# Shaping a minibinder against a DinB family protein

How does a small protein grip a surface that mixes positive charges with aromatic rings? This site on a DinB family protein from Bacillales presents flexible lysine and arginine side chains alongside histidine, tryptophan and phenylalanine, and a binder has to accommodate them all in one pose. Every structure and binding effect described here is inferred by computation, not observed in an experiment.

Target sequence: MAKTAIEMVEEFNTYITFVVELKSIKEEHWNIPIAEGKWTLKDILSHLMLWDKYFYDEAIEPIKNGSPLTSRHLNFNEFNENARAYATTQTVVSLNDQFIEYRTKIINATSGLEEEEYIKEYKDGDKKKFTIRSYLRAFISHDKHHKKQILKYLKTIN

Starting minibinder, 92 residues: QSAAARNARRLIIEAYNQLPGEDQEEFVEDLEAAREFGVDIEDQVNLAEDVEDEPEEEFEELFLMMGESEEQARLLRRTVRVLRRERRRLRR

Backbone model:
């Protein structure tokens, strides 16, 4: 059974609770790779926040304002390395607050819309199809992937 | 197991059973490799059903966006393509 828009927005919202709970992790655990060759918790949080910021600024806010979408196909390795660099300039608290800020903006912009609005087709900055529904559904999987990584790591630092 | 996980496994088995023998072997190898990389296969199968009008390239891009390897992303793209092709055959 396909997820409804209401269910997807709720899943987006429950991830805030998960991220807030991470604040209880001692600072020393945030700067250690979660496994050999992998990112740190701080890298992951910065990455999650910056992707939310990117899609809010370049797609969701434009939709809310009736402006053209400017999201486009990015070099994902480059974006992700910039997110790791950004993490080195921030505290855990700052990254957590920024994630909550942008996730909340996305939730507020996408809650309570008419069903047809979730499936409405927009053209992004590359003239490719974008819908709010497909965006939310893809990022639910993105969120689940990183939550699985984080929870696995947390079991190892018990 | 959740109903979503059971549905995803049903779709995988249905696709496997429609493939010729050499393609069956490759499909299983791809699934096993993806599991070794930690891919949540059931979630990805359900995602492909939830957004069935999105091209297979979008699944590859999602994994690259997650910071995963190009090898892992290509395995997923290939798996989604097989699943969708065999699903279309079954619906006829």
């Amino acid at each position: 059974m396909a997820k409804t828009a209401i269910e997807m927005v709720e899943e987006f919202n429950t991830y805030i609770t998960f991220v807030v709970e991470l604040k209880s992790i001692k600072e020393e655990h945030w700067n250690i790779p979660i496994a050999e060759g992998k990112w740190t918790l701080k890298d992951i949080l910065s990455h999650l926040m910056l992707w939310d910021k990117y899609f809010y600024d370049e797609a969701i806010e434009p939709i809310k304002n009736g402006s053209p979408l400017t999201s486009r196909h990015l070099n994902f390795n480059e974006f992700n390395e910039n997110a790791r660099a950004y993490a080195t300039t921030q505290t855990v608290v700052s990254l957590n607050d920024q994630f909550i800020e942008y996730r909340t903006k996305i939730i507020n912009a996408t809650s309570g819309l008419e069903e047809e609005e979730y499936i409405k087709e927009y053209k992004d900055g590359d003239k490719k199809k974008f819908t709010i529904r497909s965006y939310l559904r893809a990022f639910i999987s993105h969120d689940k992937h990183h939550k699985k990584q984080i929870l696995k790591y947390l079991k190892t630092i018990n | 197991q959740s109903a979503a996980a059971r549905n995803a496994r049903r779709l995988i088995i249905e696709a496997y059973n429609q493939l010729p023998g050499e393609d069956q072997e490759e499909f299983v190898e791809d699934l096993e490799a993806a599991r070794e990389f930690g891919v949540d296969i059931e979630d990805q199968v359900n995602l492909a059903e939830d957004v069935e009008d999105e091209p297979e390239e979008e699944f590859e891009e999602l994994f690259l966006m997650m910071g995963e390897s190009e090898e892992q992303a290509r395995l997923l793209r290939r798996t989604v393509r097989v699943l969708r092709r065999e699903r279309r055959r079954l619906r006829r």

Each variant is compared with the parent, meaning the best design so far. Mutations are always in the binder.

## 1. E68H

The binder's loop residue E68 forms a salt bridge with target K38, hydrogen-bonds to H145 and Q149, and rests against H145. If E68H is introduced, does binding go down?

No, predicted binding goes up sharply, and this variant becomes the parent. H68 has no lasting contact, but the binder shifts. Its D40 and D43 pair with target K152, its F37 makes a backbone hydrogen bond to target K38, and D43 leaves target R137, S141 and K144. The glutamate may have been holding a less favorable pose.

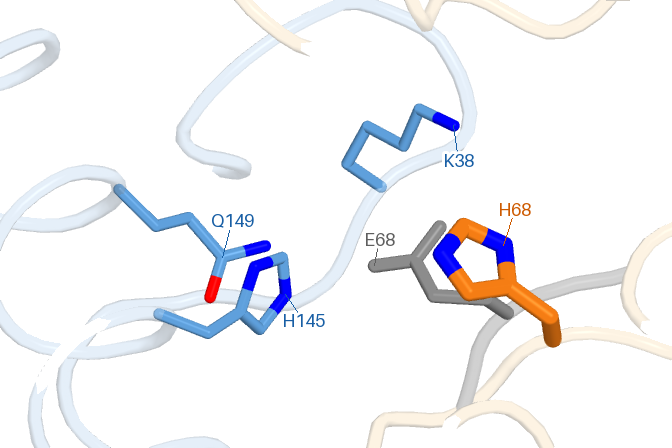
E68H, with the old side chain in gray, the new one in orange, and target K38, H145 and Q149 in blue. The close-ups each come from a single predicted structure, whose polar contacts are dashed; the discussion ignores those that don't recur across predictions.

## 2. G38W and L62N

Binder G38, in a loop, grazes target K38, while L62 in helix 4 lies against target H142. Is binding lower or higher after G38W and L62N?

Much lower, by prediction, and no reliable pose emerges. Asparagine may give up useful nonpolar packing, or tryptophan may crowd the loop, but the effects cannot be separated.

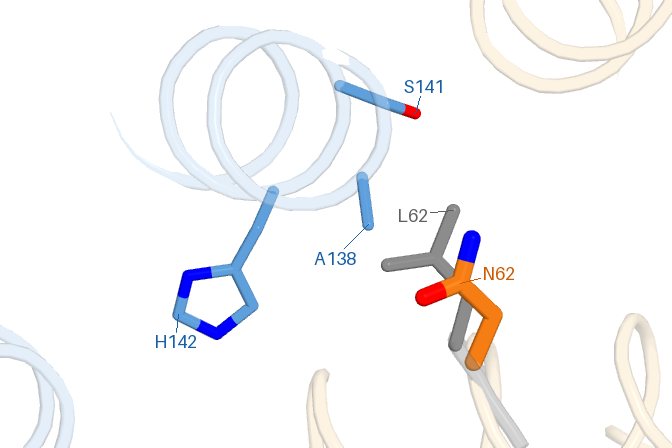
L62N beside target A138, S141 and H142.

## 3. F37L

F37, in the binder's helix 2, makes a backbone hydrogen bond to target K38. How does F37L change affinity?

It probably lowers it greatly. L37 keeps no stable contact and the salt bridges to target K152 disappear, although binder L47 and D50 now reach target K144. Leucine has the same backbone groups, so the ring may help indirectly, by positioning this part of the binder.

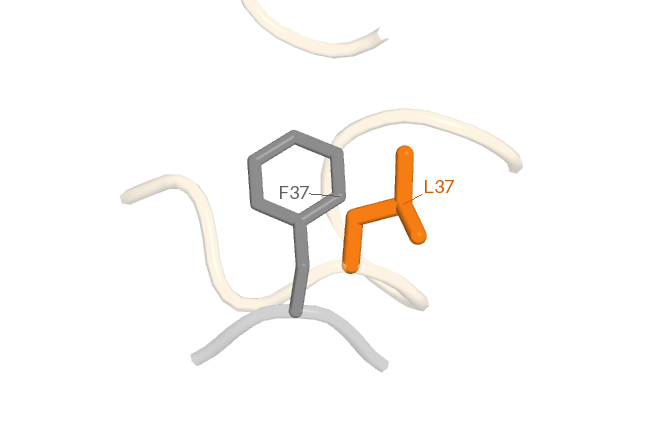
F37L, with no target residue near enough to draw.

## 4. L64Y and G67A

Binder L64, in helix 4, leans on target F76 and makes a backbone hydrogen bond to N80. Loop residue G67 brushes target W39 and N80. What consequence do L64Y and G67A have for binding?

Modelled binding becomes much weaker, with no convincing placement of the binder. Both mutations add bulk near the target's aromatic residues, so crowding is plausible, though neither can be singled out.

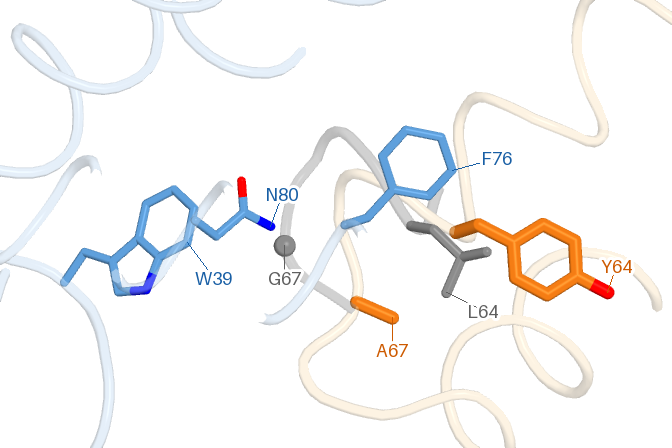
L64Y and G67A laid onto the parent's pose, with target W39, F76 and N80.

## 5. E54P and L62Q

The binder's loop residue E54 lies against target R137 and A138, forming a salt bridge with the former and a hydrogen bond to the latter's backbone. Binder L62 meets target H142. Is binding gained or reduced with E54P and L62Q?

Reduced, and the predicted loss is large. P54 has no regular partner, Q62 moves to target A138, and binder D40 and D43 switch from target K152 to K148. A stiffer loop or a more polar helix face could each cause the shift.

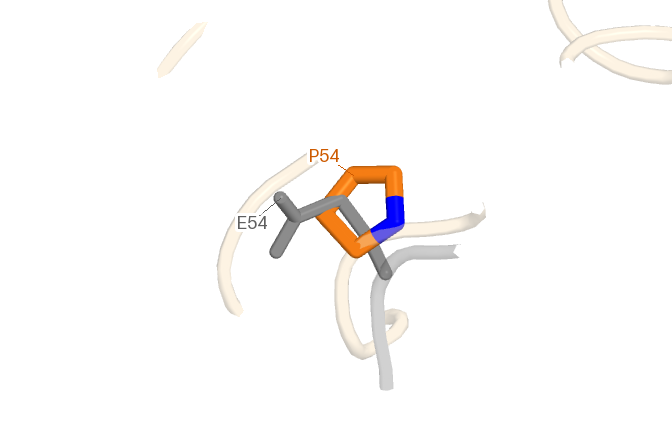
E54P, with the parent laid onto the new pose and no target residue close enough to show.

## 6. V51S and E54S

V51, in the binder's helix 3, just reaches target S141, and binder E54 engages target R137 and A138. Do V51S and E54S damage binding?

They do: computed binding suffers badly. Both serines only skim target R137, and the shifted pose again trades salt bridges to target K152 for ones to K148. Small polar side chains may support this stretch poorly, though the share of each is unknown.

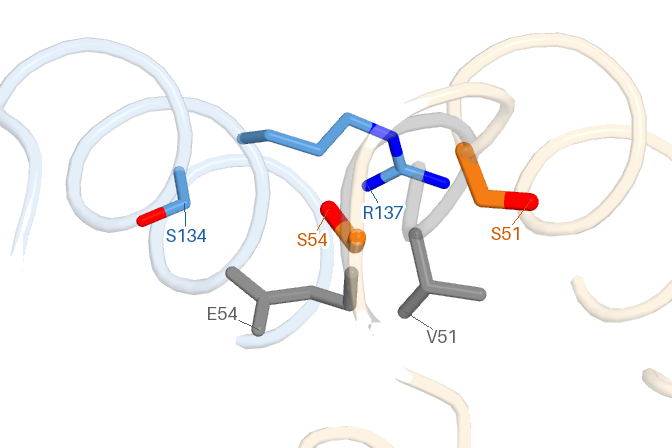
V51S and E54S near target S134 and R137, with the parent laid onto the new pose.

## 7. D53R

The binder's loop residue D53 sits against target R137. If D53R is introduced, does binding go down?

Yes, it drops steeply in the prediction. R53 finds no lasting contact, and the binder moves, losing its links to target K38 and K152. Replacing a negative charge with a positive one beside an arginine likely turns attraction into repulsion.

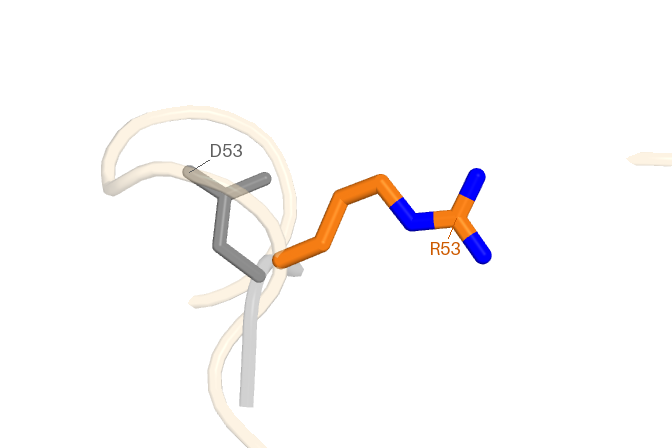
D53R, with the parent laid onto the new pose and no target residue within drawing range.

## 8. L64E and M65E

In the binder's helix 4, L64 touches target F76 and N80. M65 nestles among target W51, F76 and F139 and makes a backbone hydrogen bond to H47. Is binding lower or higher after L64E and M65E?

Far lower, as modelled, with no dependable pose. Burying carboxylates against aromatic rings would strip away their water with little compensation, which probably explains the pair's result.

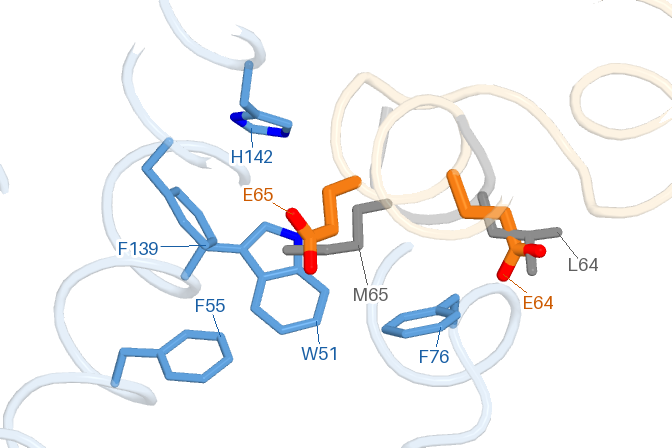
L64E and M65E laid onto the parent's pose, with target W51, F55, F76, F139 and H142.

## 9. G38Q and L62F

Binder G38 lightly touches target K38, and binder L62 rests on target H142. How do G38Q and L62F change affinity?

They probably lower it by a wide margin. In a shifted pose, Q38 meets target K152 and F62 meets target A138, while the salt bridges to K152 are lost. The rigid ring may not fit where leucine does, but this pair alone cannot show that.

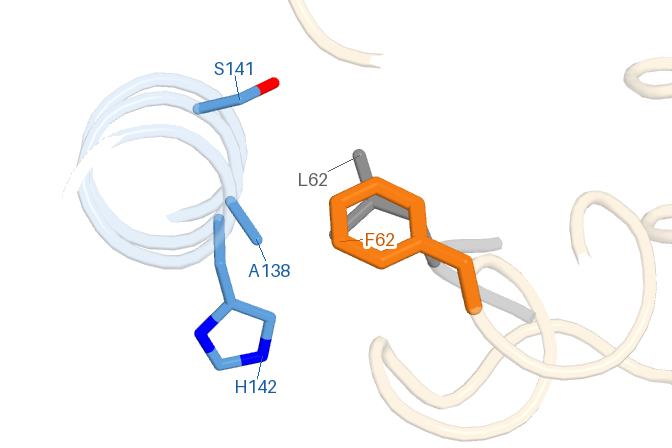
L62F with target A138, S141 and H142.

## 10. M65W

Binder M65 fits against the rings of target W51, F76 and F139. What consequence does M65W have for binding?

Binding is predicted to become far weaker, and the binder cannot be placed with confidence. Hydrophobic character alone is apparently not enough. Methionine is slender and can bend between rings, whereas tryptophan is broad and rigid.

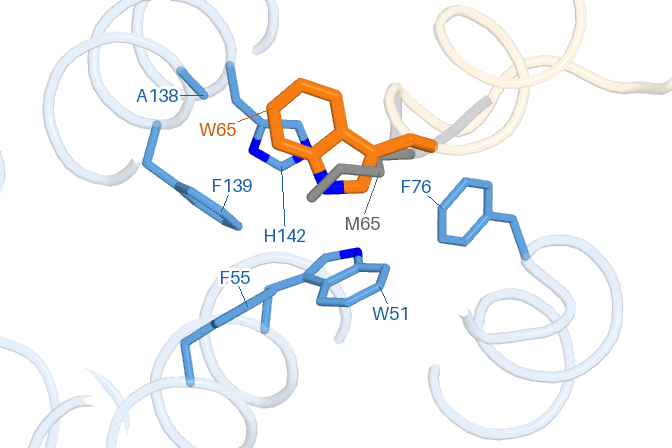
M65W among target W51, F55, F76, A138, F139 and H142.

## 11. M65E

Binder M65 contacts the same aromatic cluster, and this time its neighbor L64 stays in place. Is binding gained or reduced with M65E?

Greatly reduced in the prediction, again without a trustworthy pose. This mutation suffices for a large loss without L64E. Glutamate is close to methionine in length, so charge is the likelier problem.

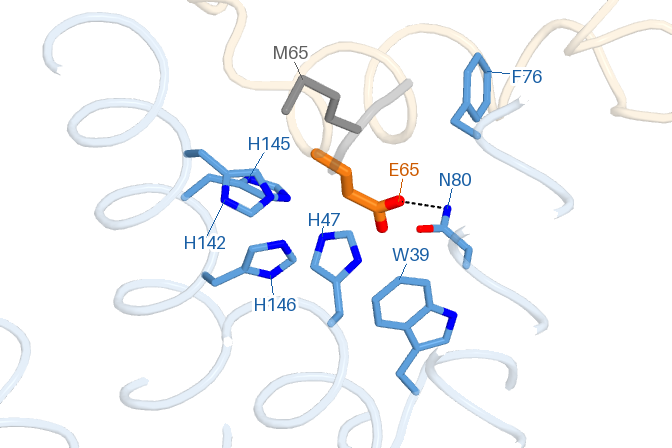
M65E with target W39, H47, F76, N80, H142, H145 and H146.

## 12. L47V

L47, in the binder's helix 3, makes glancing contact with target H145. Does L47V damage binding?

It does, and the modelled damage is severe. The binder shifts so that V47 lies against target R137, and its salt bridges to target K152 vanish. The slight original contact hardly explains this. Valine is shorter and less suited to helices, which may alter how helix 3 sits.

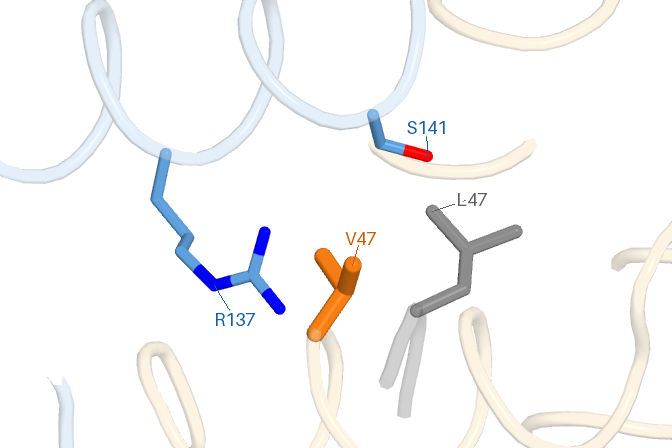
L47V near target R137 and S141, with the parent laid onto the new pose.

## 13. H68F

The parent's loop residue H68 has no consistent contact with the target. If H68F is introduced, does binding go down?

No, predicted binding goes up, and this variant becomes the parent. F68 settles against target H145. A nonpolar ring gives up water more readily than histidine does, which probably favors this packing.

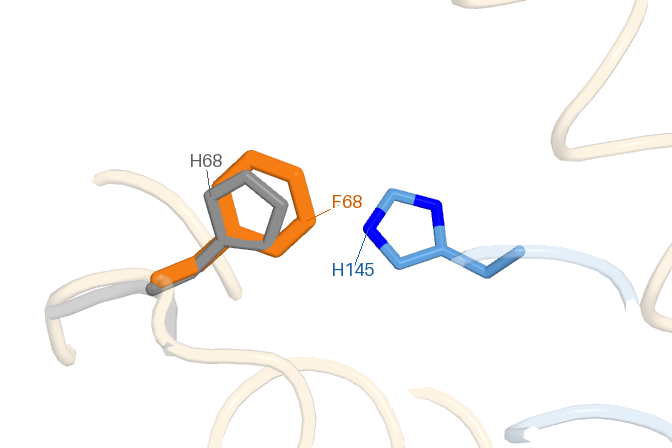
H68F beside target H145.

## 14. G38Q

Binder G38 still sits at the fringe of target K38. Is binding lower or higher after G38Q alone?

Neither: it is computed to be essentially the same, and the parent stays. Q38 only brushes target E36 and K38. This tolerance points to L62F as the cause of the loss in variant 9, although the parents differ at position 68.

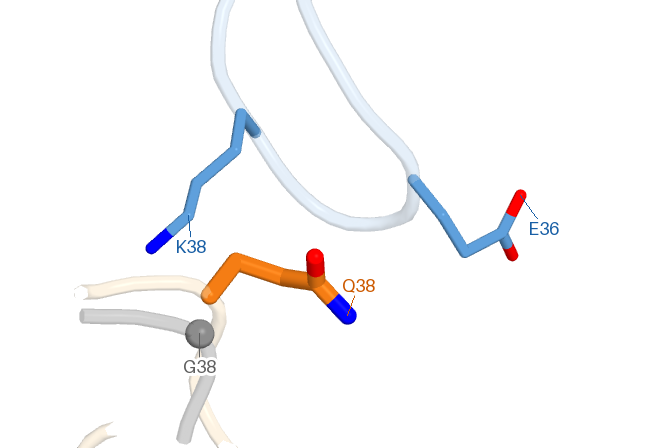
G38Q near target E36 and K38.

## 15. E58T

E58, in the binder's helix 4, has no persistent partner on the target. How does E58T change affinity?

It probably lowers it. T58 also lacks a partner, while binder F37 loses its hydrogen bond to target K38 and binder E54 its packing against target A138. Direct contacts do not explain the result. Threonine may weaken the helix, or the lost charge may matter at a distance.

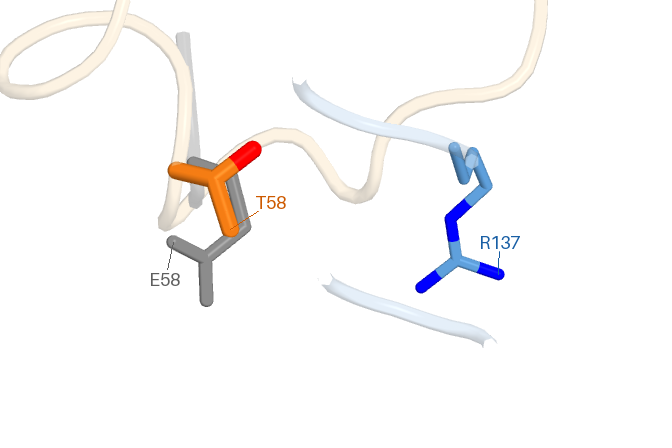
E58T with target R137.

## 16. D40S and E54V

The binder's loop residue D40 pairs with target K152, while binder E54 forms a salt bridge with target R137 and contacts A138. What consequence do D40S and E54V have for binding?

Predicted binding becomes stronger, and both pass into the new parent. S40 has no lasting contact, V54 skims target R137, A138 and S141, and binder F37 loses its bond to target K38. Binder E58 now pairs with target R137, perhaps taking over the role of E54. Neither mutation can be credited alone.

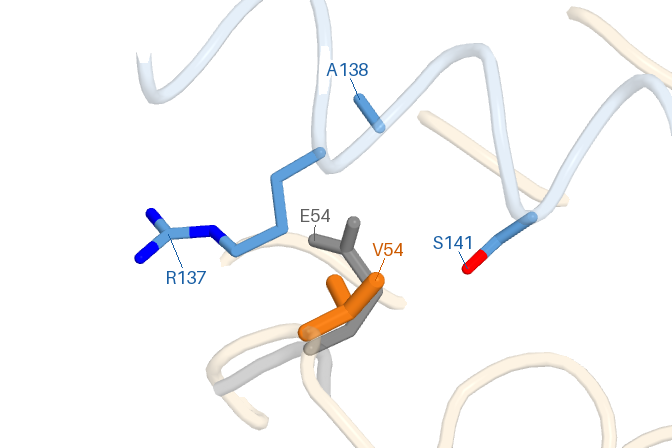
E54V beside target R137, A138 and S141.

## 17. G67D

The binder's loop residue G67 lies just within reach of target W39 and N80. Is binding gained or reduced with G67D?

Neither: the prediction is about unchanged, so the parent keeps glycine. D67 presses against target W39 and H146 and hydrogen-bonds to H145 and Q149. However, binder L47 loses its packing with target H145, and binder L64 its bond to target N80. Gains and losses may cancel.

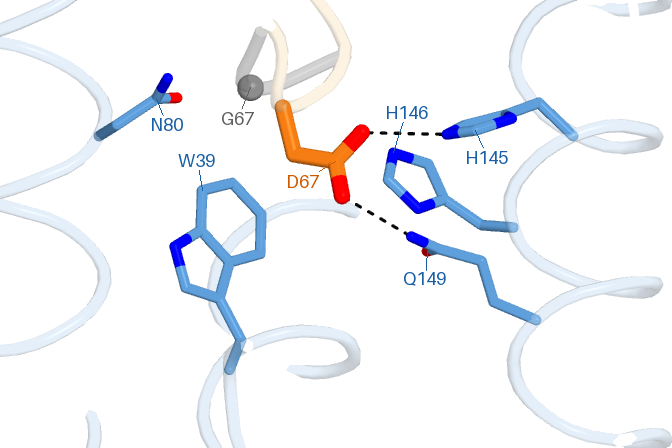
G67D with target W39, N80, H145, H146 and Q149.

## 18. P55S and G67E

In the binder's loops, P55 rests against target R137, and G67 grazes target W39 and N80. Do P55S and G67E damage binding?

They do: binding is expected to suffer greatly. S55 lets go of target R137, E67 touches target W39 and hydrogen-bonds to Q149, and binder L64 loses its bond to target N80. Since aspartate is tolerated at 67, losing proline's packing and rigidity is a plausible cause, but the longer glutamate could also contribute.

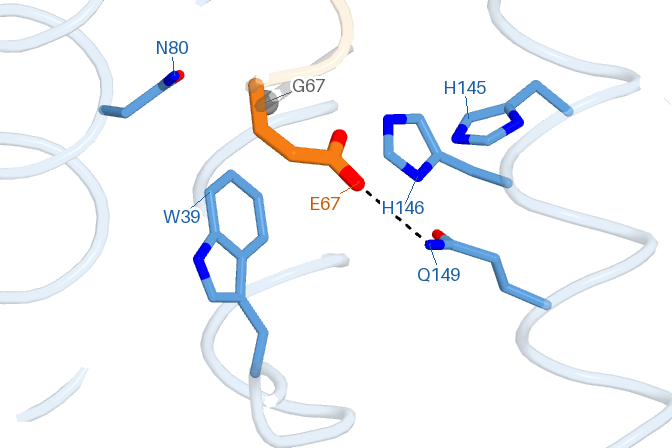
G67E with target W39, N80, H145, H146 and Q149.

## Which design ranks highest?

Variant 16 does. It carries D40S, E54V and E68F relative to the start, and its predicted binding is far better, with a confidently modelled interface.

Final sequence: QSAAARNARRLIIEAYNQLPGEDQEEFVEDLEAAREFGVSIEDQVNLAEDVEDVPEEEFEELFLMMGFSEEQARLLRRTVRVLRRERRRLRR

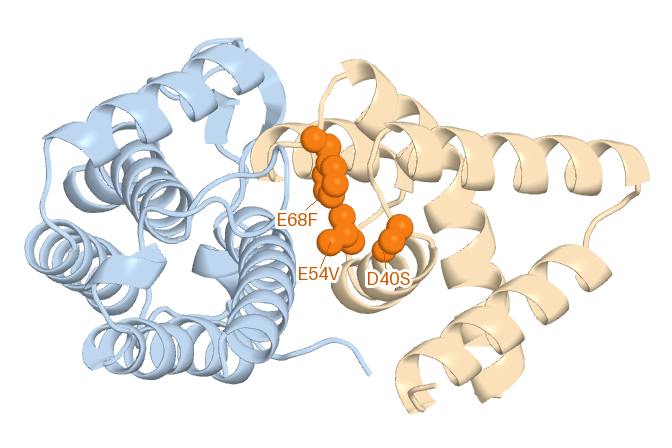
The final complex, with the target in pale blue, the binder in pale orange, and side chains that differ from the start as orange spheres.

## What does this target want from a binder?

The predictions favor a well-fitted nonpolar face on helix 4 and the loop after it. Binder M65 supplies a slim, flexible side chain to target W51, F76 and F139. Leucines at binder positions 62 and 64 cover target H142 and F76 respectively, and binder M66 meets target H142 and H145. At position 68, phenylalanine against target H145 ranks above histidine and well above glutamate.

Around that face, they favor selectively placed acids. Binder E49 and D50 pair with target K148, binder D53 and E58 engage target R137, and binder E61 hydrogen-bonds to target H73. They also favor keeping binder F37 and L47, and possibly P55.

The changes they disfavor are a negative charge or a bulky ring at 65, a positive charge at 53, threonine at 58, and probably polar or aromatic replacements at 62, which appear only in paired mutations. More polar contacts do not guarantee better predicted binding: G67D adds hydrogen bonds without benefit, and the best design does without salt bridges from positions 40, 54 and 68.